Mutations in an antibody Fv directed against a Serratia leucine-rich repeat variant

The binder covered a largely helical surface of a leucine-rich repeat variant from Serratia, where aromatic and other nonpolar side chains lay among charged and polar ones. All structures and binding effects described here were inferred by computation rather than observed.

Target sequence: MINSAKEFITLRESDNPDDYHRAIHEDIHADVWDDVIDNHPDMKVWIIANKNVPLRILKKLVNDQNKDVRFSIAMKRKLDFDLFDKLASDEDYSVRLCIARNKKVPTEILKKLSNDHEETIREVANQKLGN

Starting Fv: VH: QVQLQESGPGLVAPSQSLSITCTVSGFYLTDDTLNWVRQPPGKGLEWLGMIMDGGFTNYNSALKSRLSISKDNSKSQVFLKMNSLHTDDTARYYCARDKSTPRNYWGQGTTLTVSS VL: DIVLTQSPASLSASVGETVTITCRASGNKTYQTAWYQQKQGKSPQLLVYSTSKLADGVPSRFSGSGSGTQYSLKINSLQPEDFGSYYCQHQSLLTSTFGGGTKLEIK

This is the structural model for those sequences.
Amino acid sequence: MINSAKEFITLRESDNPDDYHRAIHEDIHADVWDDVIDNHPDMKVWIIANKNVPLRILKKLVNDQNKDVRFSIAMKRKLDFDLFDKLASDEDYSVRLCIARNKKVPTEILKKLSNDHEETIREVANQKLGN
Amino acid sequence: QVQLQESGPGLVAPSQSLSITCTVSGFYLTDDTLNWVRQPPGKGLEWLGMIMDGGFTNYNSALKSRLSISKDNSKSQVFLKMNSLHTDDTARYYCARDKSTPRNYWGQGTTLTVSS
Amino acid sequence: DIVLTQSPASLSASVGETVTITCRASGNKTYQTAWYQQKQGKSPQLLVYSTSKLADGVPSRFSGSGSGTQYSLKINSLQPEDFGSYYCQHQSLLTSTFGGGTKLEIK
């Protein structure tokens, strides 16, 4: 259990691969998520990368100004439909492309993306739809 | 100890294809992002692309039609493939582990010469 | 794609001087910048990551700063071992771009 923002950052920045493996896989105390997000904005991408990230944290960050934060959310397979729908409409084409490639993307979201302004996104969506 | 080592063909004719292998050790390839970077003789660094956890790739937009990056986690290897080579592709090719941490690691690089 | 305009392209300075190298991004959102030093015939070495954090083993005379589209590397009290080429790098989860480089020569 990671019990502080300082512990999380230390593990993530460690030269020991086991430490940053812990940062990715180990459970994080409930208060630490919000502490990192509020007080360590350069670590938002990395705390989202943790496999135990709660859906509430993803929803809290889905409108983040940093497209890397939104892209990190788009990579997660635990998204609900509202997050898929929000990110499929993201201004950044890389975020939308990540949703199109997401292994858990709903068919309805793929149909939306098949009408995307970017050709590459339409191609990925149509391929997955069987078109 | 983190190590990266590039290996490649050295000399290739124009219009042919390149395949370079980066062999890594001392870290979990499944946890990391690896980048490919090249440097033409006497010139600056040029990012080529990357491969992330889960196999996500992204490429330099000017080169993406010719590039493919893949990996084999069981062999601790990352592969760069580039098609339709021309003499401007002559460079030293590096793989690098770069994750916004206090240390990053680059291989020594391997030289590719594209010449007829 | 973001273009990084690094200046100056070359620079000569004396030991003990303070120098600043700048890097300007073409876009309006650059969140993280790294700086590298490269000696002739060697791989690049990280100096600064996350805009202002020093890499391990880098002397405190190096510092990075910046926000938005403007970033800089400052070298206080220049030492003979500081000669070489310097590159800024825009760091994004999805992409990376290098500046054109600065060749630093010590008088």

Numbering is sequential along each chain. HC and LC mark the binder's heavy and light chains, and unmarked residues belong to the target. Initially, CDR-H2 and CDR-L3 lay over the nonpolar region around F71, CDR-H1 lay near Y20, and CDR-H3 faced R12, E13 and D15. Each trial was built on, and compared with, the best design so far, termed the template.

(1) For HC Y28N, HC S100V and LC L94K together, the predicted outcome was a large loss of affinity. In the template, HC Y28 rested on P17 and H21 and hydrogen-bonded to D18, HC S100 grazed R12 and W46, and LC L94 lay against F71 and S94. The variant could not be placed reliably, so its contacts were unknown. Removing the aromatic ring and putting a charge beside F71 were both plausible costs.

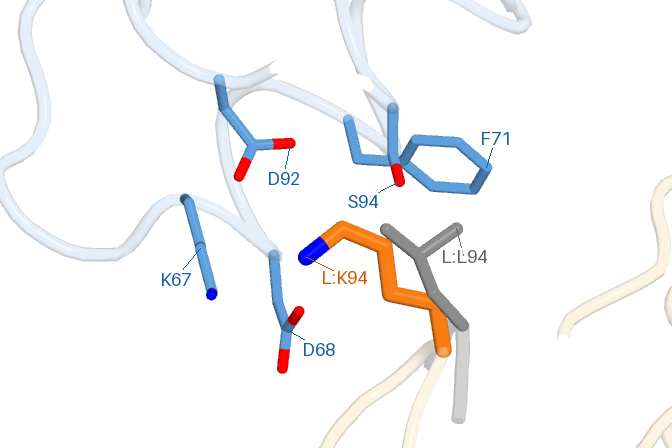
LC L94K near target F71 and S94, with the old side chain in gray, the new one in orange and target residues in blue. Each close-up shows one of several predicted models, with close polar atoms joined by dashes; the text follows the consensus of the predictions, so the two can differ.

(2) The HC F56W variant was predicted to associate with the target more readily than the template. The CDR-H2 phenylalanine had packed against C98 alone, whereas tryptophan also reached F71, L97 and R101. The larger ring probably covered this surface more fully, outweighing a lost salt bridge between HC D53 and K51. This variant became the template.

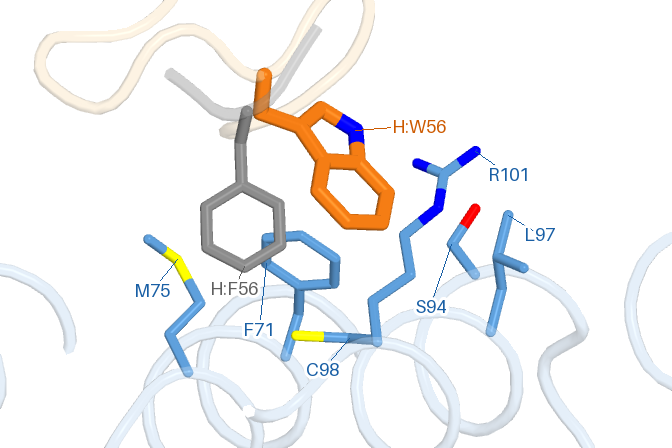
HC F56W with target F71, L97, C98 and R101.

(3) For binding to the target, LC Y49G with LC S92H was computed to be strongly detrimental. The framework tyrosine had lain against E13 and hydrogen-bonded to it, and glycine kept neither contact. LC K53 also lost its salt bridge to D42. Since the CDR-L3 histidine gained a hydrogen bond to D68, removal of the tyrosine seemed the likelier cause, although neither mutation was tested alone.

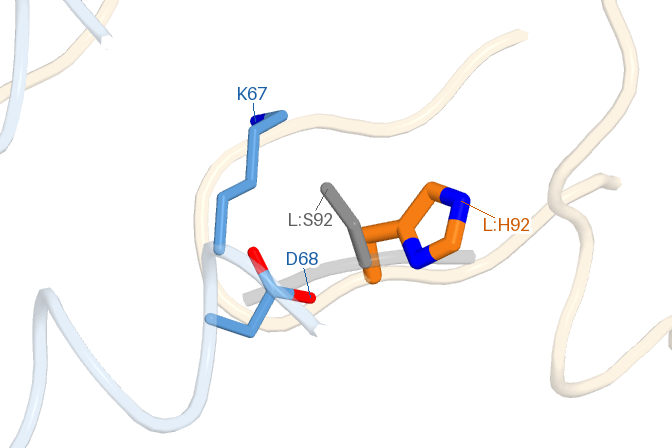
LC S92H beside target K67 and D68.

(4) Our calculations indicated that HC D32S, HC K99V and HC P102S were jointly neutral toward complex formation. In CDR-H3, valine gave up the lysine's contact with Y20 and backbone hydrogen bond to R12, while serine only brushed E13, where proline had packed. HC position 32 remained marginal to Y20. New packing of HC S100 against W46 may have compensated, and the template was retained.

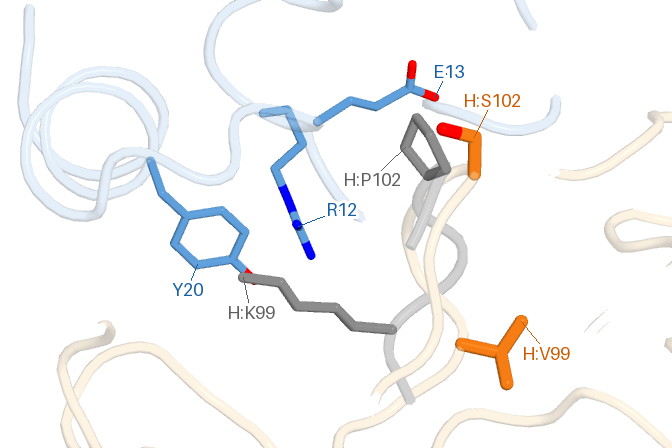
HC K99V and HC P102S near target R12, E13 and Y20.

(5) With HC D31L, the Fv was expected to bind much as the template did. Both residues at this CDR-H1 position lay against Y20 and I24, and a backbone hydrogen bond to Y20 replaced the aspartate's bond to H21. The exchange appeared roughly even and was not adopted here.

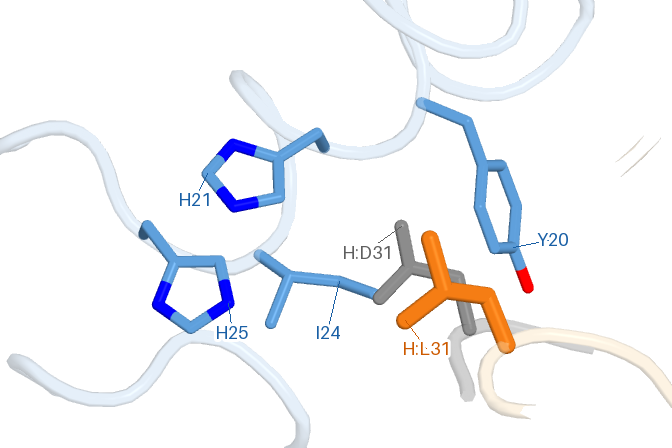
HC D31L with target Y20, H21 and I24.

(6) Introducing HC S100T, LC K29L and LC T30L raised the predicted affinity. In CDR-L1, LC L30 settled against Q65 and N66, where threonine had made no stable contact, while LC position 29 lost a glancing contact with E91. HC T100 remained peripheral to R12 and W46. Hydrogen bonds also formed from LC Q32 to D68 and from LC S50 to D42, suggesting a better-seated light chain, though no single mutation could be credited. All three entered the template.

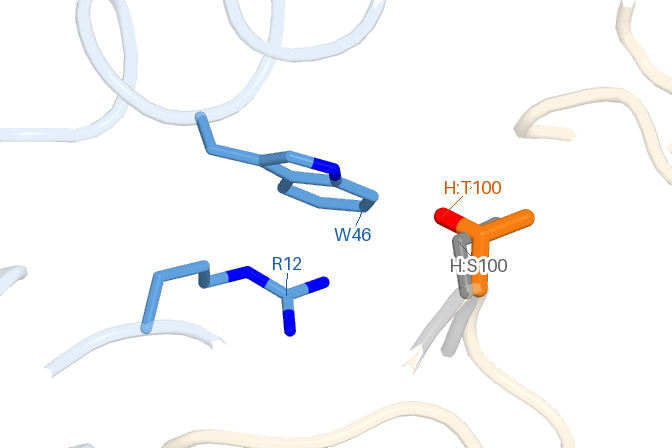
HC S100T near target R12 and W46.

(7) For HC D31Y, the predicted outcome was essentially unchanged affinity. Tyrosine extended the aspartate's contact with Y20 to H21 and I24, but covering more of this patch apparently added little. The template kept aspartate.

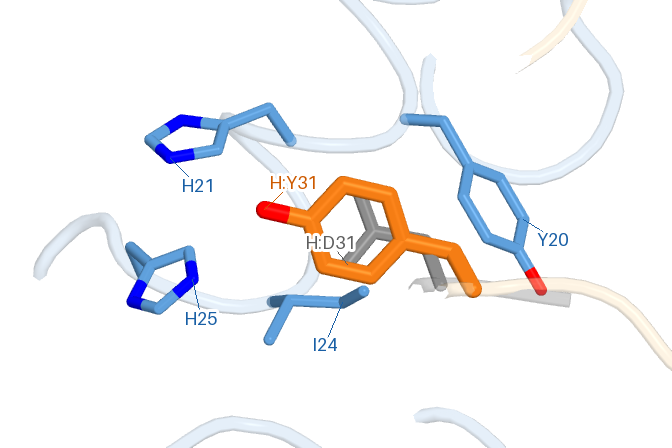
HC D31Y with target Y20, H21 and I24.

(8) The HC D32S variant was modelled as associating about as readily as the template. Serine lost only a marginal contact with Y20, which probably cost little. Elsewhere, HC Y28 left P17, while HC T100 engaged R12 and W46 and HC M52 met F71. The mutation was not carried forward.

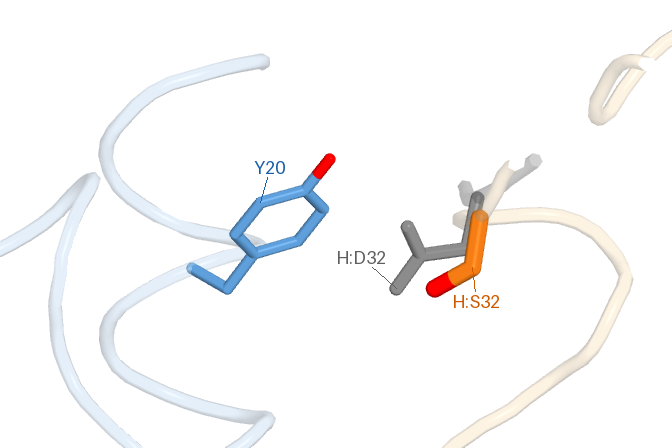
HC D32S near target Y20.

(9) For target binding, HC P102L with LC S92D was predicted to be detrimental. Leucine held little of the proline's contact with E13. The aspartate formed a salt bridge with K67 but also approached D68, and repulsion there may have unsettled the light chain, since LC L30 left Q65 and LC S50 lost its bond to D42.

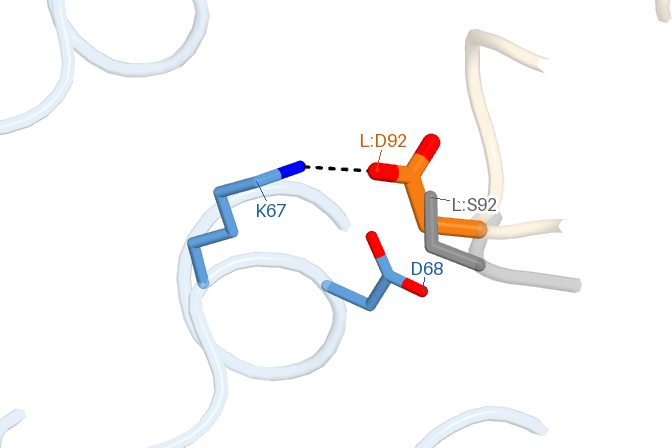
LC S92D beside target K67 and D68.

(10) Our calculations indicated that HC Y105A was neutral toward complex formation. Truncation removed the tyrosine's hydrogen bond and packing with D15, and HC R103 exchanged its salt bridge to D15 for contacts with S14 and Y20. These CDR-H3 bonds to D15 thus appeared dispensable, although the template was left unchanged.

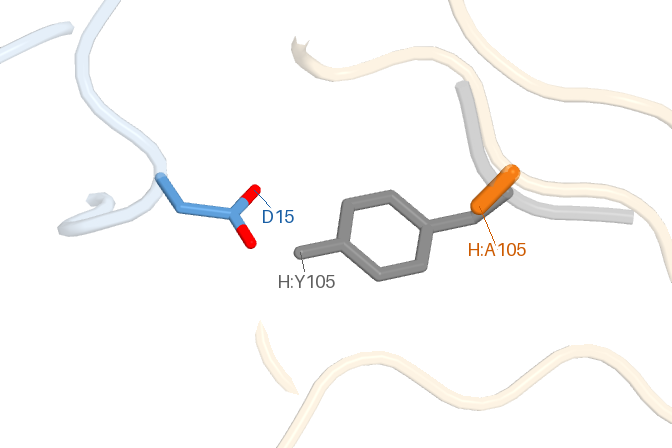
HC Y105A near target D15.

(11) With HC R97K, HC R103Y and LC L94I, the Fv was predicted to bind about as tightly as the template. Neither residue at HC position 97 made a stable contact, and isoleucine preserved the leucine's nonpolar contact with F71. HC Y103 lost the salt bridge to D15, perhaps offset by new hydrogen bonds from HC K99 to S14 and HC T100 to R12. None was adopted.

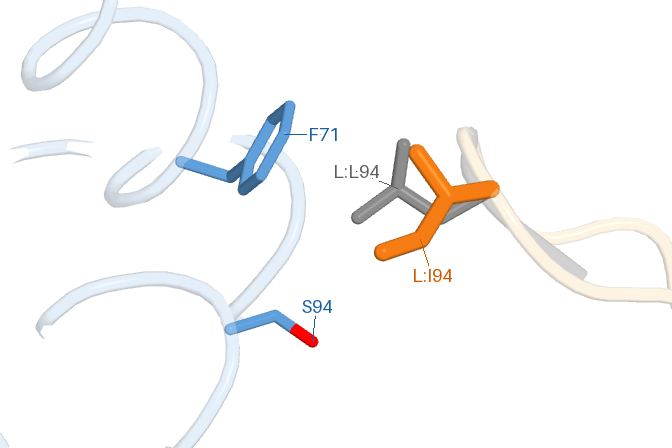
LC L94I with target F71 and S94.

(12) Introducing HC W56D, HC R103K and LC L93K greatly lowered the computed affinity. Aspartate merely grazed M75, abandoning the surface that tryptophan had covered, and LC K93 lost the leucine's contact with V45 while remaining against D68 and F71. HC K103 preserved the salt bridge to D15. Placing charges on the nonpolar region around F71 was the most plausible explanation.

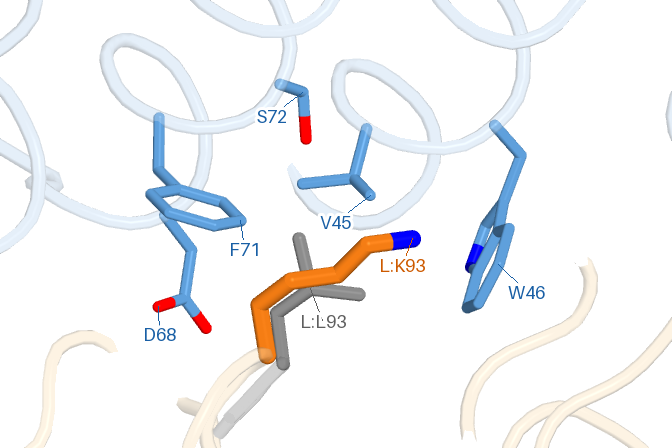
LC L93K with target V45, D68 and F71.

(13) For HC Y105H with LC L93G, the predicted outcome was a large loss of affinity. Histidine scarcely reached D15, but alanine had been tolerated there, which implicated the CDR-L3 mutation. Glycine kept the backbone hydrogen bond to D68 while losing the leucine's packing against V45, D68 and F71. HC W56 also parted from F71 and L97, suggesting that the leucine helped to seat both loops.

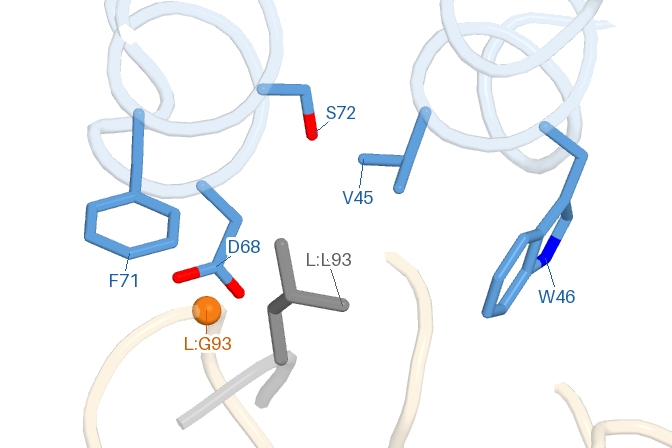
LC L93G with target V45, D68 and F71.

(14) The variant carrying HC D31L and HC K99V was predicted to associate more readily than the template. Leucine lay against W46 and M75, a nonpolar site distinct from the aspartate's place at Y20. Valine made no stable contact but removed a positive charge near R12, which gained a salt bridge with HC D32 and a hydrogen bond with HC T100. Both mutations had appeared in neutral trials (4 and 5), so the benefit probably depended on their pairing, the newer template or the retention of HC D32. Both were carried forward.

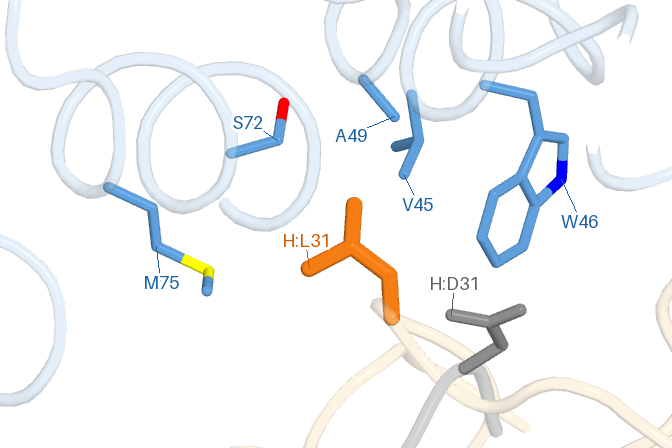
HC D31L near target W46 and M75, with the previous binder superposed on the new pose.

(15) For binding to the target, HC M52L, HC G54D and LC A55K were together computed to be detrimental. In CDR-H2, methionine had spanned F71 and M75, whereas the shorter, branched leucine only brushed F71. The new aspartate lay against M75, probably a poor partner for a charge, and LC position 55 in CDR-L2 remained without stable contact. R12 also lost its bonds to HC D32 and HC T100.

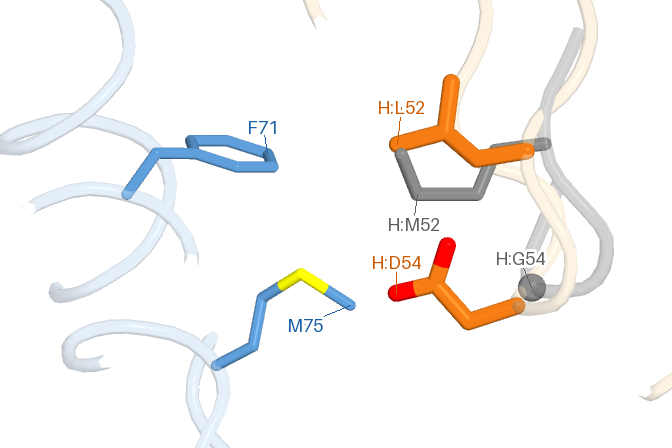
HC M52L and HC G54D with target F71 and M75.

(16) Our calculations indicated that HC T30S with HC R103K disfavored complex formation. The CDR-H1 serine lost only a faint contact with I24, and lysine kept the arginine's salt bridge to D15, so the local contacts explained little. Loss of the salt bridge between HC D32 and R12 may have contributed.

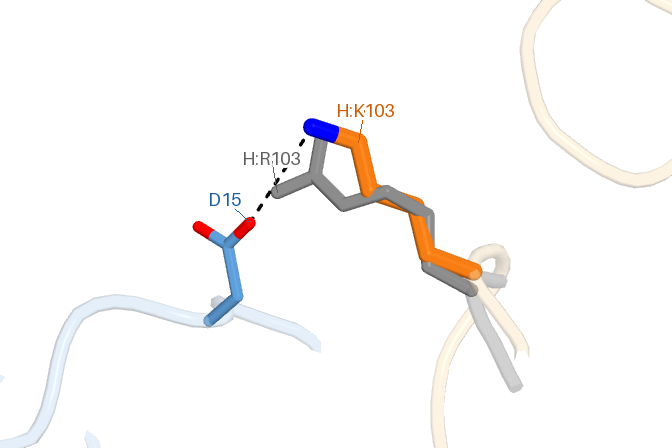
HC R103K beside target D15.

The best design was that of trial 14, predicted to bind far better than the starting Fv. It carried HC D31L, HC F56W, HC K99V, HC S100T, LC K29L and LC T30L.

Final Fv: VH: QVQLQESGPGLVAPSQSLSITCTVSGFYLTLDTLNWVRQPPGKGLEWLGMIMDGGWTNYNSALKSRLSISKDNSKSQVFLKMNSLHTDDTARYYCARDVTTPRNYWGQGTTLTVSS VL: DIVLTQSPASLSASVGETVTITCRASGNLLYQTAWYQQKQGKSPQLLVYSTSKLADGVPSRFSGSGSGTQYSLKINSLQPEDFGSYYCQHQSLLTSTFGGGTKLEIK

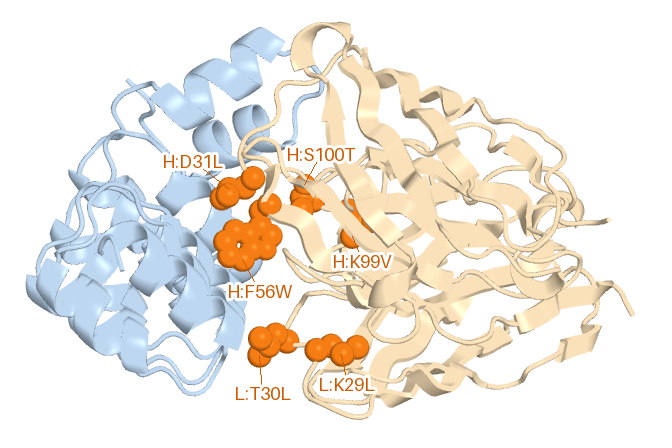
The final complex, with the target in pale blue, the binder in pale orange and side chains that differ from the start as orange spheres.

Overall, the predictions favored nonpolar coverage of W46, F71 and M75, with a large aromatic at HC 56, methionine at HC 52, leucines at HC 31 and LC 93, and leucine or isoleucine at LC 94. Around this core, they favored LC L30 against Q65 and N66, together with polar partners for the target's charges: HC D32 and HC T100 for R12, LC Y49 and LC K53 for E13, LC S50 for D42, and LC Q32 for D68. An uncharged residue at HC 99 suited this arrangement, while bonds to D15 appeared less important. The predictions disfavored designs that placed charges on the nonpolar core, set an acid beside D68, or reduced LC Y49 or LC L93 to glycine, although each of these inferences rested on combined mutations.